The starting design was an 87-residue minibinder that lay against its target with one strand and one helix. The target was LptC from Sphingobacteriaceae, a protein of the ABC transporter that exports lipopolysaccharide.

Target sequence: MNVVGKIFRMTLPASLGVILLASCETDLKEVDRIAAIQAEEPVDISQGVTVVYSDSALVKAQMTAPEMRHYNVEKPYYEFQKGVTIIFFDDIGAETQRITSDYAIQKETEELTEFRGNVVITRADGSIIKTEELIYDQKANTFYNHVPIEAYFKDGRGNFMGSSFTSDASFENIEVQNSTGLYIFEDGEGPAFR

Starting design: GEKKEIEVDESILTENFKLLSAEAERDGDEVTVSLIIKDNDKSGLNLTLFMNLVVDAEELKTEEDVKELIEEVLREQKSAFEEINAN

Predicted starting complex, target first:
Amino acid sequence: MNVVGKIFRMTLPASLGVILLASCETDLKEVDRIAAIQAEEPVDISQGVTVVYSDSALVKAQMTAPEMRHYNVEKPYYEFQKGVTIIFFDDIGAETQRITSDYAIQKETEELTEFRGNVVITRADGSIIKTEELIYDQKANTFYNHVPIEAYFKDGRGNFMGSSFTSDASFENIEVQNSTGLYIFEDGEGPAFR
Amino acid sequence: GEKKEIEVDESILTENFKLLSAEAERDGDEVTVSLIIKDNDKSGLNLTLFMNLVVDAEELKTEEDVKELIEEVLREQKSAFEEINAN
């Protein structure tokens, strides 16, 4: 019985069930790694991306990123884990504004683009808006956020702050929530010019 | 608390410096003053600021106290916008 019982267990469970059970029970970390690999599977990764957006042979915007990830899942999206730069142009090709961030996600189904981490909006007049979150709503063609902003006029002459803002796509009409108001710096006060 | 619309000296306001709303609400030991200020300078940026000022009720005992605070803020903001827009 002992020898036959040992052979019987090796033969029957080793064919399918024992191998599967031994793999699952002895390496729970392997299951976690397999799940992580499967979560990354339907992904296209591109390096050194440049995208030019044109209308009627006029360049309207240029986006650059060190890396772009396209997730081909039920709700497709693009992810920019290494940052983005987007430059906008007027009809004669002059830069009107620029947006940089450490991270972005473009949610195709929701028609939303979210910029996160050190978000800087630089306008052609030299003014700068700094925040940690910026959302572009493609349907409304508006920008907004839910986190504090700090904006500086050209040459660092003054600032305004708020708990959030909304803006048109050109950053020309800006509404600021819970604002501290416009503050003008005295000589030698405020940020250094760079 | 009860929100009250506060009337201000209209001579502070101009074609380029608007007050869209001024309200105050007392809630316990605090008064919240809510302002909506708009810079209408068409040569550049249209900026709308939603300002909330929370002040000790001890400092704002009457509606006249609130009105005086609001008018001081408006004069300061008007001067700041005029300075920025002059350049």

All structures and effects on binding described here were computed, and none was measured.

The binder's third strand paired with the target through backbone hydrogen bonds from Asn46, Thr48 and Phe50 to the target stretch between Ile174 and Ser179. The alternating binder residues Leu45, Leu47, Leu49 and Met51 covered a largely nonpolar surface that included target Phe160, Ile174, Val176 and Gly181. Alongside, the binder's helix set Gln77, Ala80, Phe81 and Ile84 against the target loop carrying Leu182 and Ile184. Each variant was compared with its parent, the best design up to that point.

## Variant 1: Gln77Ile

The helix replacement Gln77Ile came out far behind the starting design in the prediction. Glutamine had rested against target Gly181 and Leu182 and formed a hydrogen bond to the Leu182 backbone. Isoleucine has no polar side-chain group to make that bond, which may be why the variant could not be placed reliably on the target.

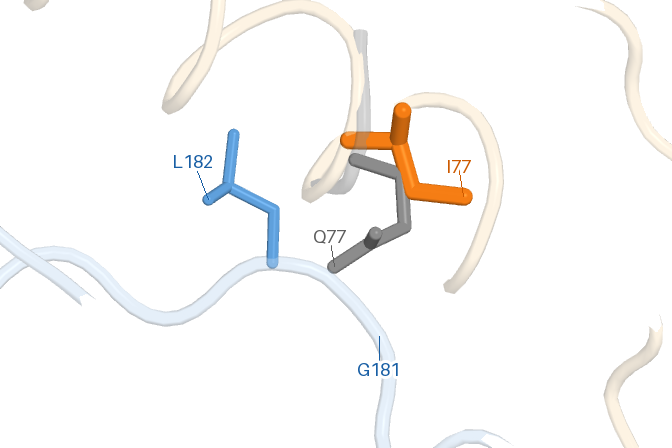
Gln77Ile is laid onto the parent's pose near target Gly181 and Leu182, with the old side chain gray, the new one orange and target residues blue. The close-ups each come from a single predicted structure, whose polar contacts are dashed; only those that persist from model to model count as bonds in the text.

## Variant 2: Asn46Asp

With Asn46Asp, in the third strand, predicted binding was stronger. Asparagine had shared a backbone hydrogen bond with target Ile174. Aspartate kept it, added backbone pairing with target Glu172 and leaned against Asn173. The longer pairing may have secured this end of the strand, although nothing pointed to a role for the new charge itself. This variant became the parent.

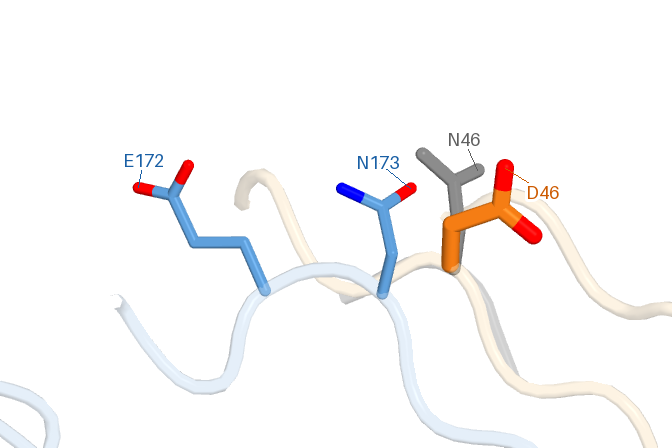
Asn46Asp is shown with target Glu172 and Asn173.

## Variant 3: Asp46Val

At the same position, Asp46Val was predicted to impair binding greatly. Valine retained the backbone bonds to target Glu172 and Ile174 and the contact with Asn173, but the binder shifted. Its Leu49 and Met51 left target Gly181, and its Glu83 lost a salt bridge that the parent made with target Arg157. Valine's branching close to the backbone may have been awkward here, though the local contacts did not explain the shift.

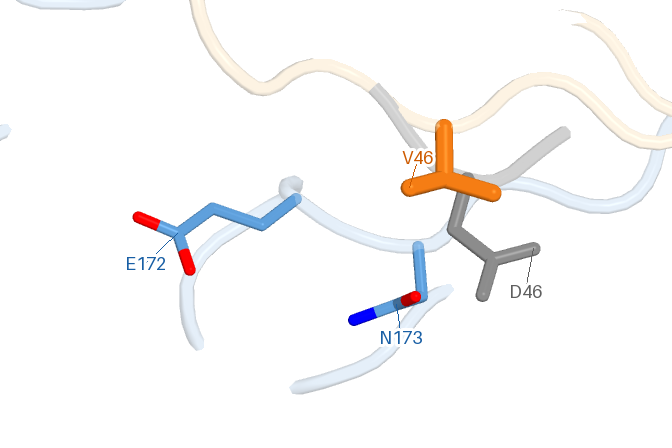
Asp46Val appears beside target Glu172 and Asn173.

## Variant 4: Leu47Ile

Leu47Ile, one step along the strand, left predicted binding about the same. Leucine had touched target Phe160 and Ile174, whereas isoleucine touched Phe153 and Phe160, and binder Leu49 also reached Phe160. One set of hydrophobic contacts seems to have been traded for another of similar worth. The parent kept its leucine.

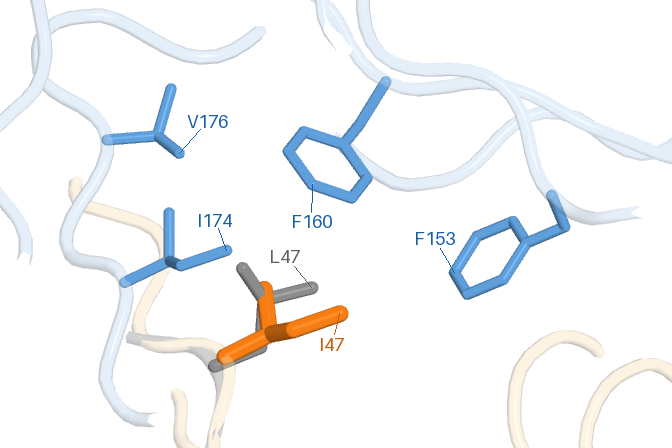
Leu47Ile is shown among target Phe153, Phe160, Ile174 and Val176.

## Variant 5: Ala80Glu

Ala80Glu, in the helix, made predicted binding much weaker. Alanine's methyl group had nestled against target Leu182 and Ile184, but glutamate found no lasting partner. The binder moved, losing the packing of its Gln77 against target Leu182 and the salt bridge from its Glu83 to target Arg157. A longer, charged side chain probably fitted poorly where the helix approached these nonpolar residues so closely.

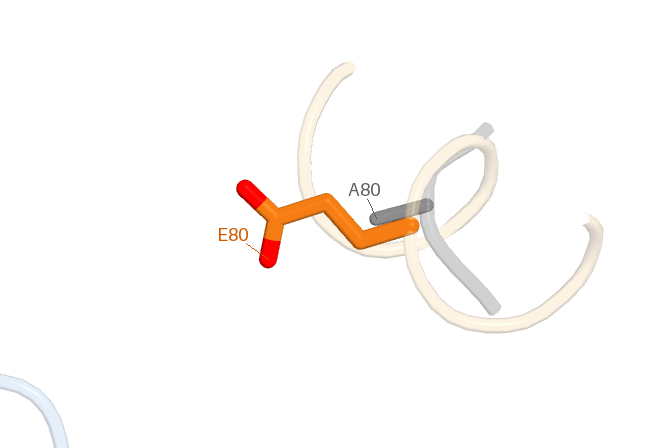
Ala80Glu is shown with the parent laid onto the new pose and no target residue near enough to draw.

## Variant 6: Leu45Arg

The variant carrying Leu45Arg, early in the third strand, fell far behind the parent in the prediction. Leucine had lain against target Arg123 and Ile174, and with arginine no dependable bound arrangement emerged. A leucine can pack along the hydrocarbon part of an arginine side chain. The replacement likely spoiled that fit while bringing positive charges together.

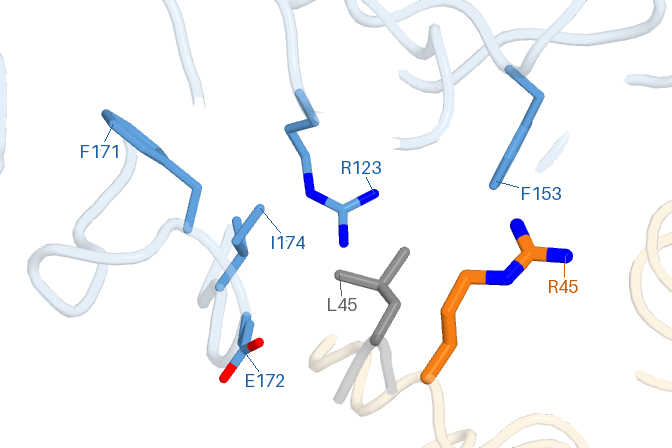
Leu45Arg is laid onto the parent's pose among target Arg123, Phe153, Phe171, Glu172 and Ile174.

## Variant 7: Leu49Gln

In the middle of the strand, Leu49Gln was predicted to impair binding severely. Leucine had covered target Val176, Ser179 and Gly181, whereas the variant's position on the target was uncertain. Glutamine is roughly comparable in size, but its amide is costly to remove from water without hydrogen-bond partners. This suggested that the site needed a nonpolar side chain.

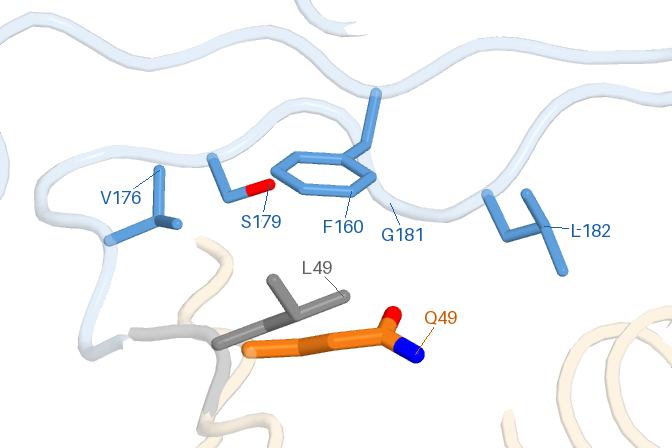
Leu49Gln is overlaid on the parent's pose with target Phe160, Val176, Ser179, Gly181 and Leu182.

## Variant 8: Ala80Phe

Predicted binding was far weaker with Ala80Phe in the helix. Alanine had fitted against target Leu182 and Ile184, but phenylalanine yielded no trustworthy model of the complex. Its ring is hydrophobic like those neighbours, so matching their chemistry was evidently not enough. Taken with the glutamate result, this pointed to a shortage of room between helix and target.

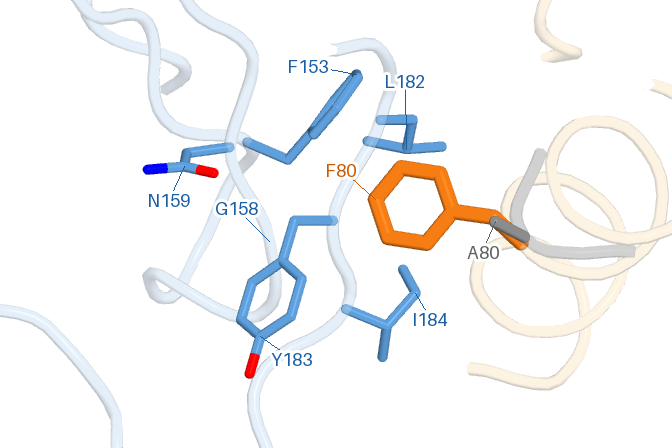
Ala80Phe is laid onto the parent's pose near target Phe153, Gly158, Asn159, Leu182, Tyr183 and Ile184.

## Variant 9: Gln77Ile with Asp46

Gln77Ile, now made in the parent containing Asp46, again came out far behind in the prediction. Where glutamine had contacted target Gly181 and bonded to the Leu182 backbone, isoleucine left the binder without a well-defined placement. The extended strand pairing apparently could not make up for losing a polar group on the helix.

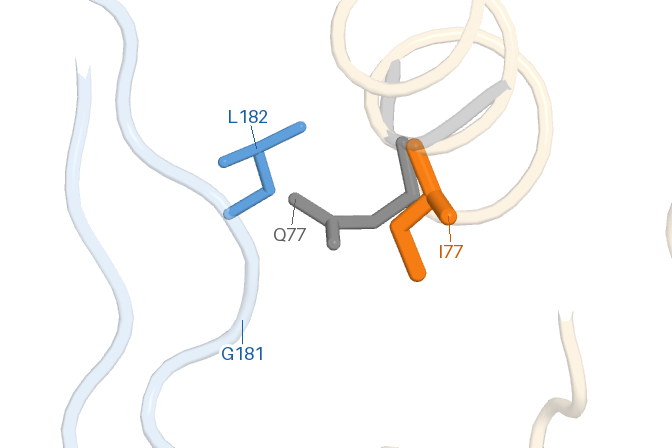
Gln77Ile is overlaid on the Asp46 parent's pose beside target Gly181 and Leu182.

## Variant 10: Thr14Asn

Thr14Asn, in a binder loop, made no appreciable difference to predicted binding. Neither threonine nor asparagine was in sustained contact with the target, so this exchange of small polar residues probably had little to act on. It was not carried forward.

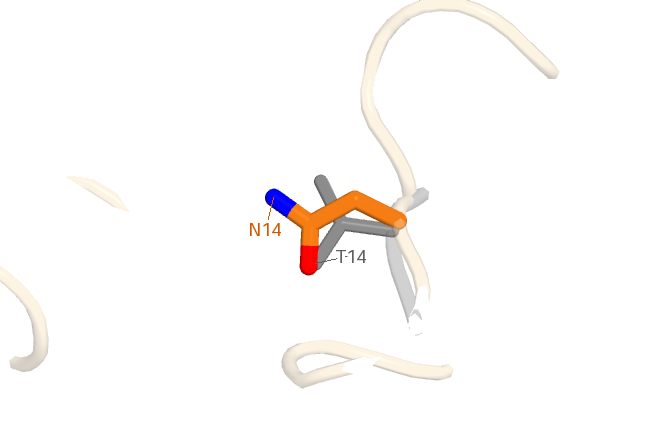
Thr14Asn is shown with no target residue close enough to be drawn.

## Variant 11: Asp39Met

Asp39Met, in the second strand, was predicted to improve binding. Aspartate had made no persistent contact with the target, while methionine reached target Leu182. Binder Leu49 also gained contact with Leu182, and binder Phe81 lost it. Binder Glu83 settled against target Ile184 and gave up its salt bridge to target Arg157, which binder Ile84 no longer packed against either. Binder Asp41 came near the like-charged target Asp125.

A flexible, nonpolar side chain beside Leu182 plausibly enlarged the hydrophobic interface enough to outweigh these costs. The variant, carrying both Met39 and Asp46, became the parent.

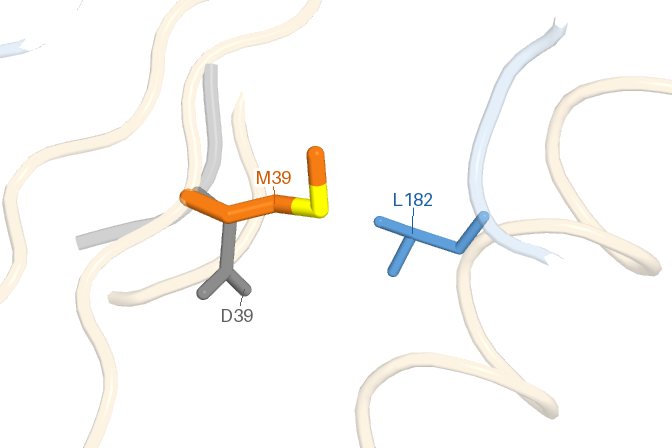
Asp39Met is shown beside target Leu182.

## Variant 12: Leu49Pro

Leu49Pro, in the third strand, left predicted binding much weaker. In this parent, leucine touched target Val176, Ser179, Gly181 and Leu182; with proline, no reliable complex was obtained. Proline lacks both leucine's reach and a backbone amide hydrogen, and its ring restricts the chain. It probably removed packing and distorted the strand together.

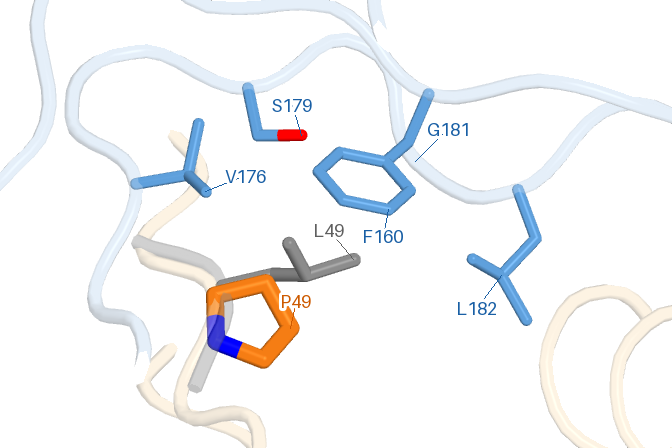
Leu49Pro is laid onto the parent's pose among target Phe160, Val176, Ser179, Gly181 and Leu182.

## Variant 13: Asp46Met

The strand replacement Asp46Met came out about level with the parent in the prediction. Methionine preserved the backbone bonds to target Glu172 and Ile174 and the contact with Asn173. A negative charge therefore seemed unnecessary here. Valine had made the same contacts in an earlier parent and fared much worse, so side-chain shape may have mattered more. Asp46 stayed.

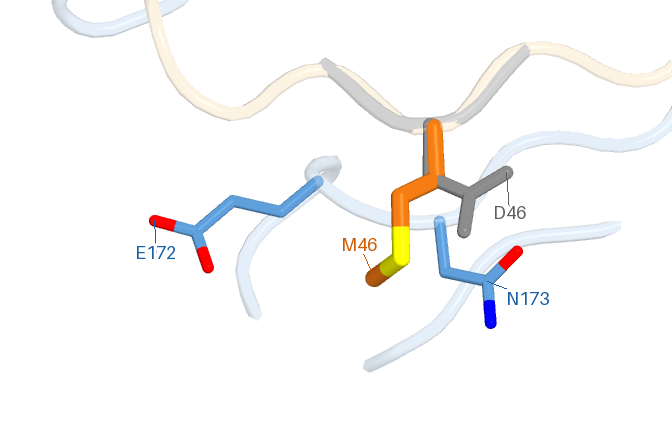
Asp46Met appears with target Glu172 and Asn173.

## Variant 14: Gln77Asn

Predicted binding was essentially unchanged by Gln77Asn in the helix. The shorter amide gave up glutamine's packing against target Gly181 and Leu182 but still formed a hydrogen bond to the Leu182 backbone. Set beside the isoleucine results, this suggested that the bond was the main contribution of the position. The parent retained Gln77.

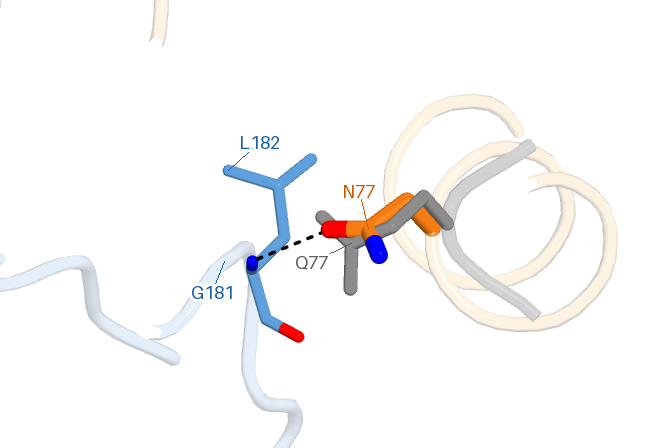
Gln77Asn is shown next to target Gly181 and Leu182.

## Variant 15: Leu49Lys

Leu49Lys put the variant far behind its parent in the prediction. Leucine's contacts with target Val176, Ser179, Gly181 and Leu182 disappeared, and the binder adopted a different pose in which lysine lay against target Glu175 and formed a salt bridge with it. The original site probably could not accommodate a buried charge, and the new ion pair did not compensate.

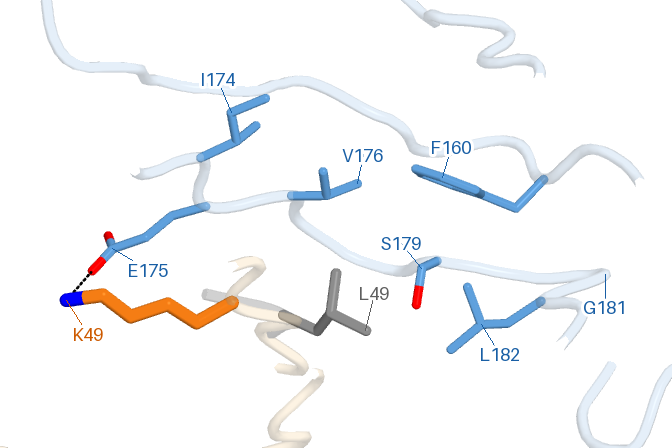
Leu49Lys is shown with target Phe160, Ile174, Glu175, Val176, Ser179, Gly181 and Leu182.

## Variant 16: Phe50Lys

With Phe50Lys at the next strand position, predicted binding held about steady. Lysine kept the backbone bonds to target Val176, Asn178 and Ser179 and the packing against Glu175 and Gln177. It lost phenylalanine's packing against Val176 but formed a salt bridge with Glu175, while binder Glu83 regained its bridge to target Arg157. Neighbouring side chains in a strand point in opposite directions, which likely explains why lysine was tolerated on this more polar face and not at position 49. The replacement was not kept.

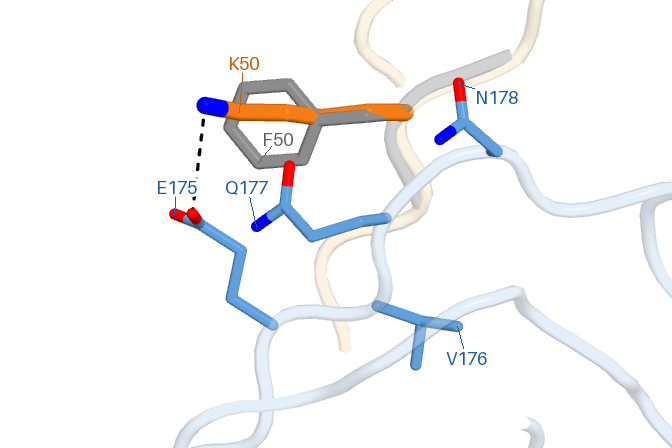
Phe50Lys appears beside target Glu175, Val176, Gln177 and Asn178.

## Variant 17: Thr48Trp

Thr48Trp, also in the third strand, was predicted to impair binding heavily. Threonine had paired through its backbone with target Ile174 and Val176 and touched Glu175. The variant sat differently, with tryptophan making backbone bonds to target Thr50 and Val52 and contacting target Val49, Val51, Met68 and Tyr78. The bulky ring may have been hard to fit at the original site, and the parent kept Thr48.

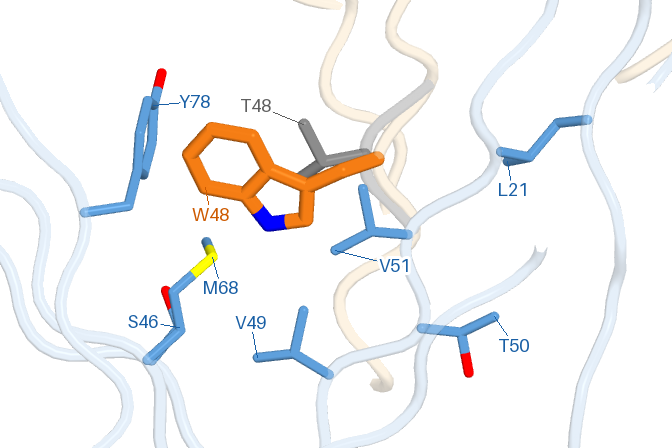
Thr48Trp is shown with the parent laid onto the new pose, near target residues including Val49, Thr50, Val51, Met68 and Tyr78.

## The resulting design and what the target favors

The best design overall was variant 11, which combined Asn46Asp and Asp39Met. Its predicted binding was much stronger than that of the starting design, and its interface was modelled with confidence.

Final design: GEKKEIEVDESILTENFKLLSAEAERDGDEVTVSLIIKMNDKSGLDLTLFMNLVVDAEELKTEEDVKELIEEVLREQKSAFEEINAN

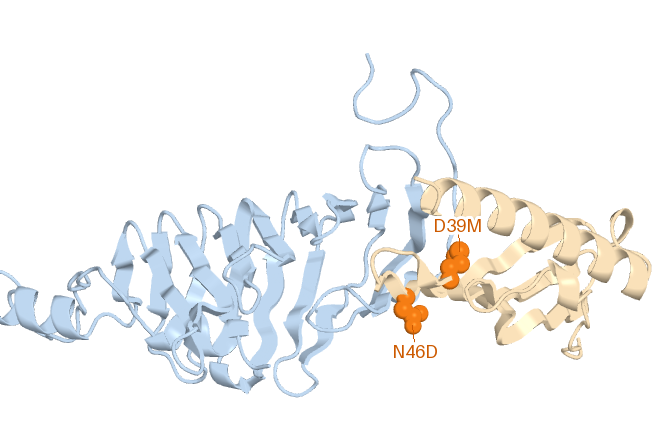
The whole final complex is shown with the target pale blue, the binder pale orange and the side chains of the Asp39Met and Asn46Asp replacements as orange spheres.

The predictions favored a binder strand whose backbone at positions 46, 48 and 50 paired with the target from Glu172 to Ser179. Its nonpolar face did best with leucine at 45 and 49 and either leucine or isoleucine at 47. The other face accepted aspartate or methionine at 46, threonine at 48, and phenylalanine or lysine at 50. Around target Leu182, the preferred binder residues were a nonpolar methionine at 39, a small alanine at 80, and an amide at 77 able to bond to the target backbone.

The choices to avoid, according to the same predictions, were arginine at binder position 45 beside target Arg123, valine at 46, bulky tryptophan at 48, a polar residue, a charge or proline at 49, isoleucine in place of the amide at 77, and a large side chain, whether charged or aromatic, at 80.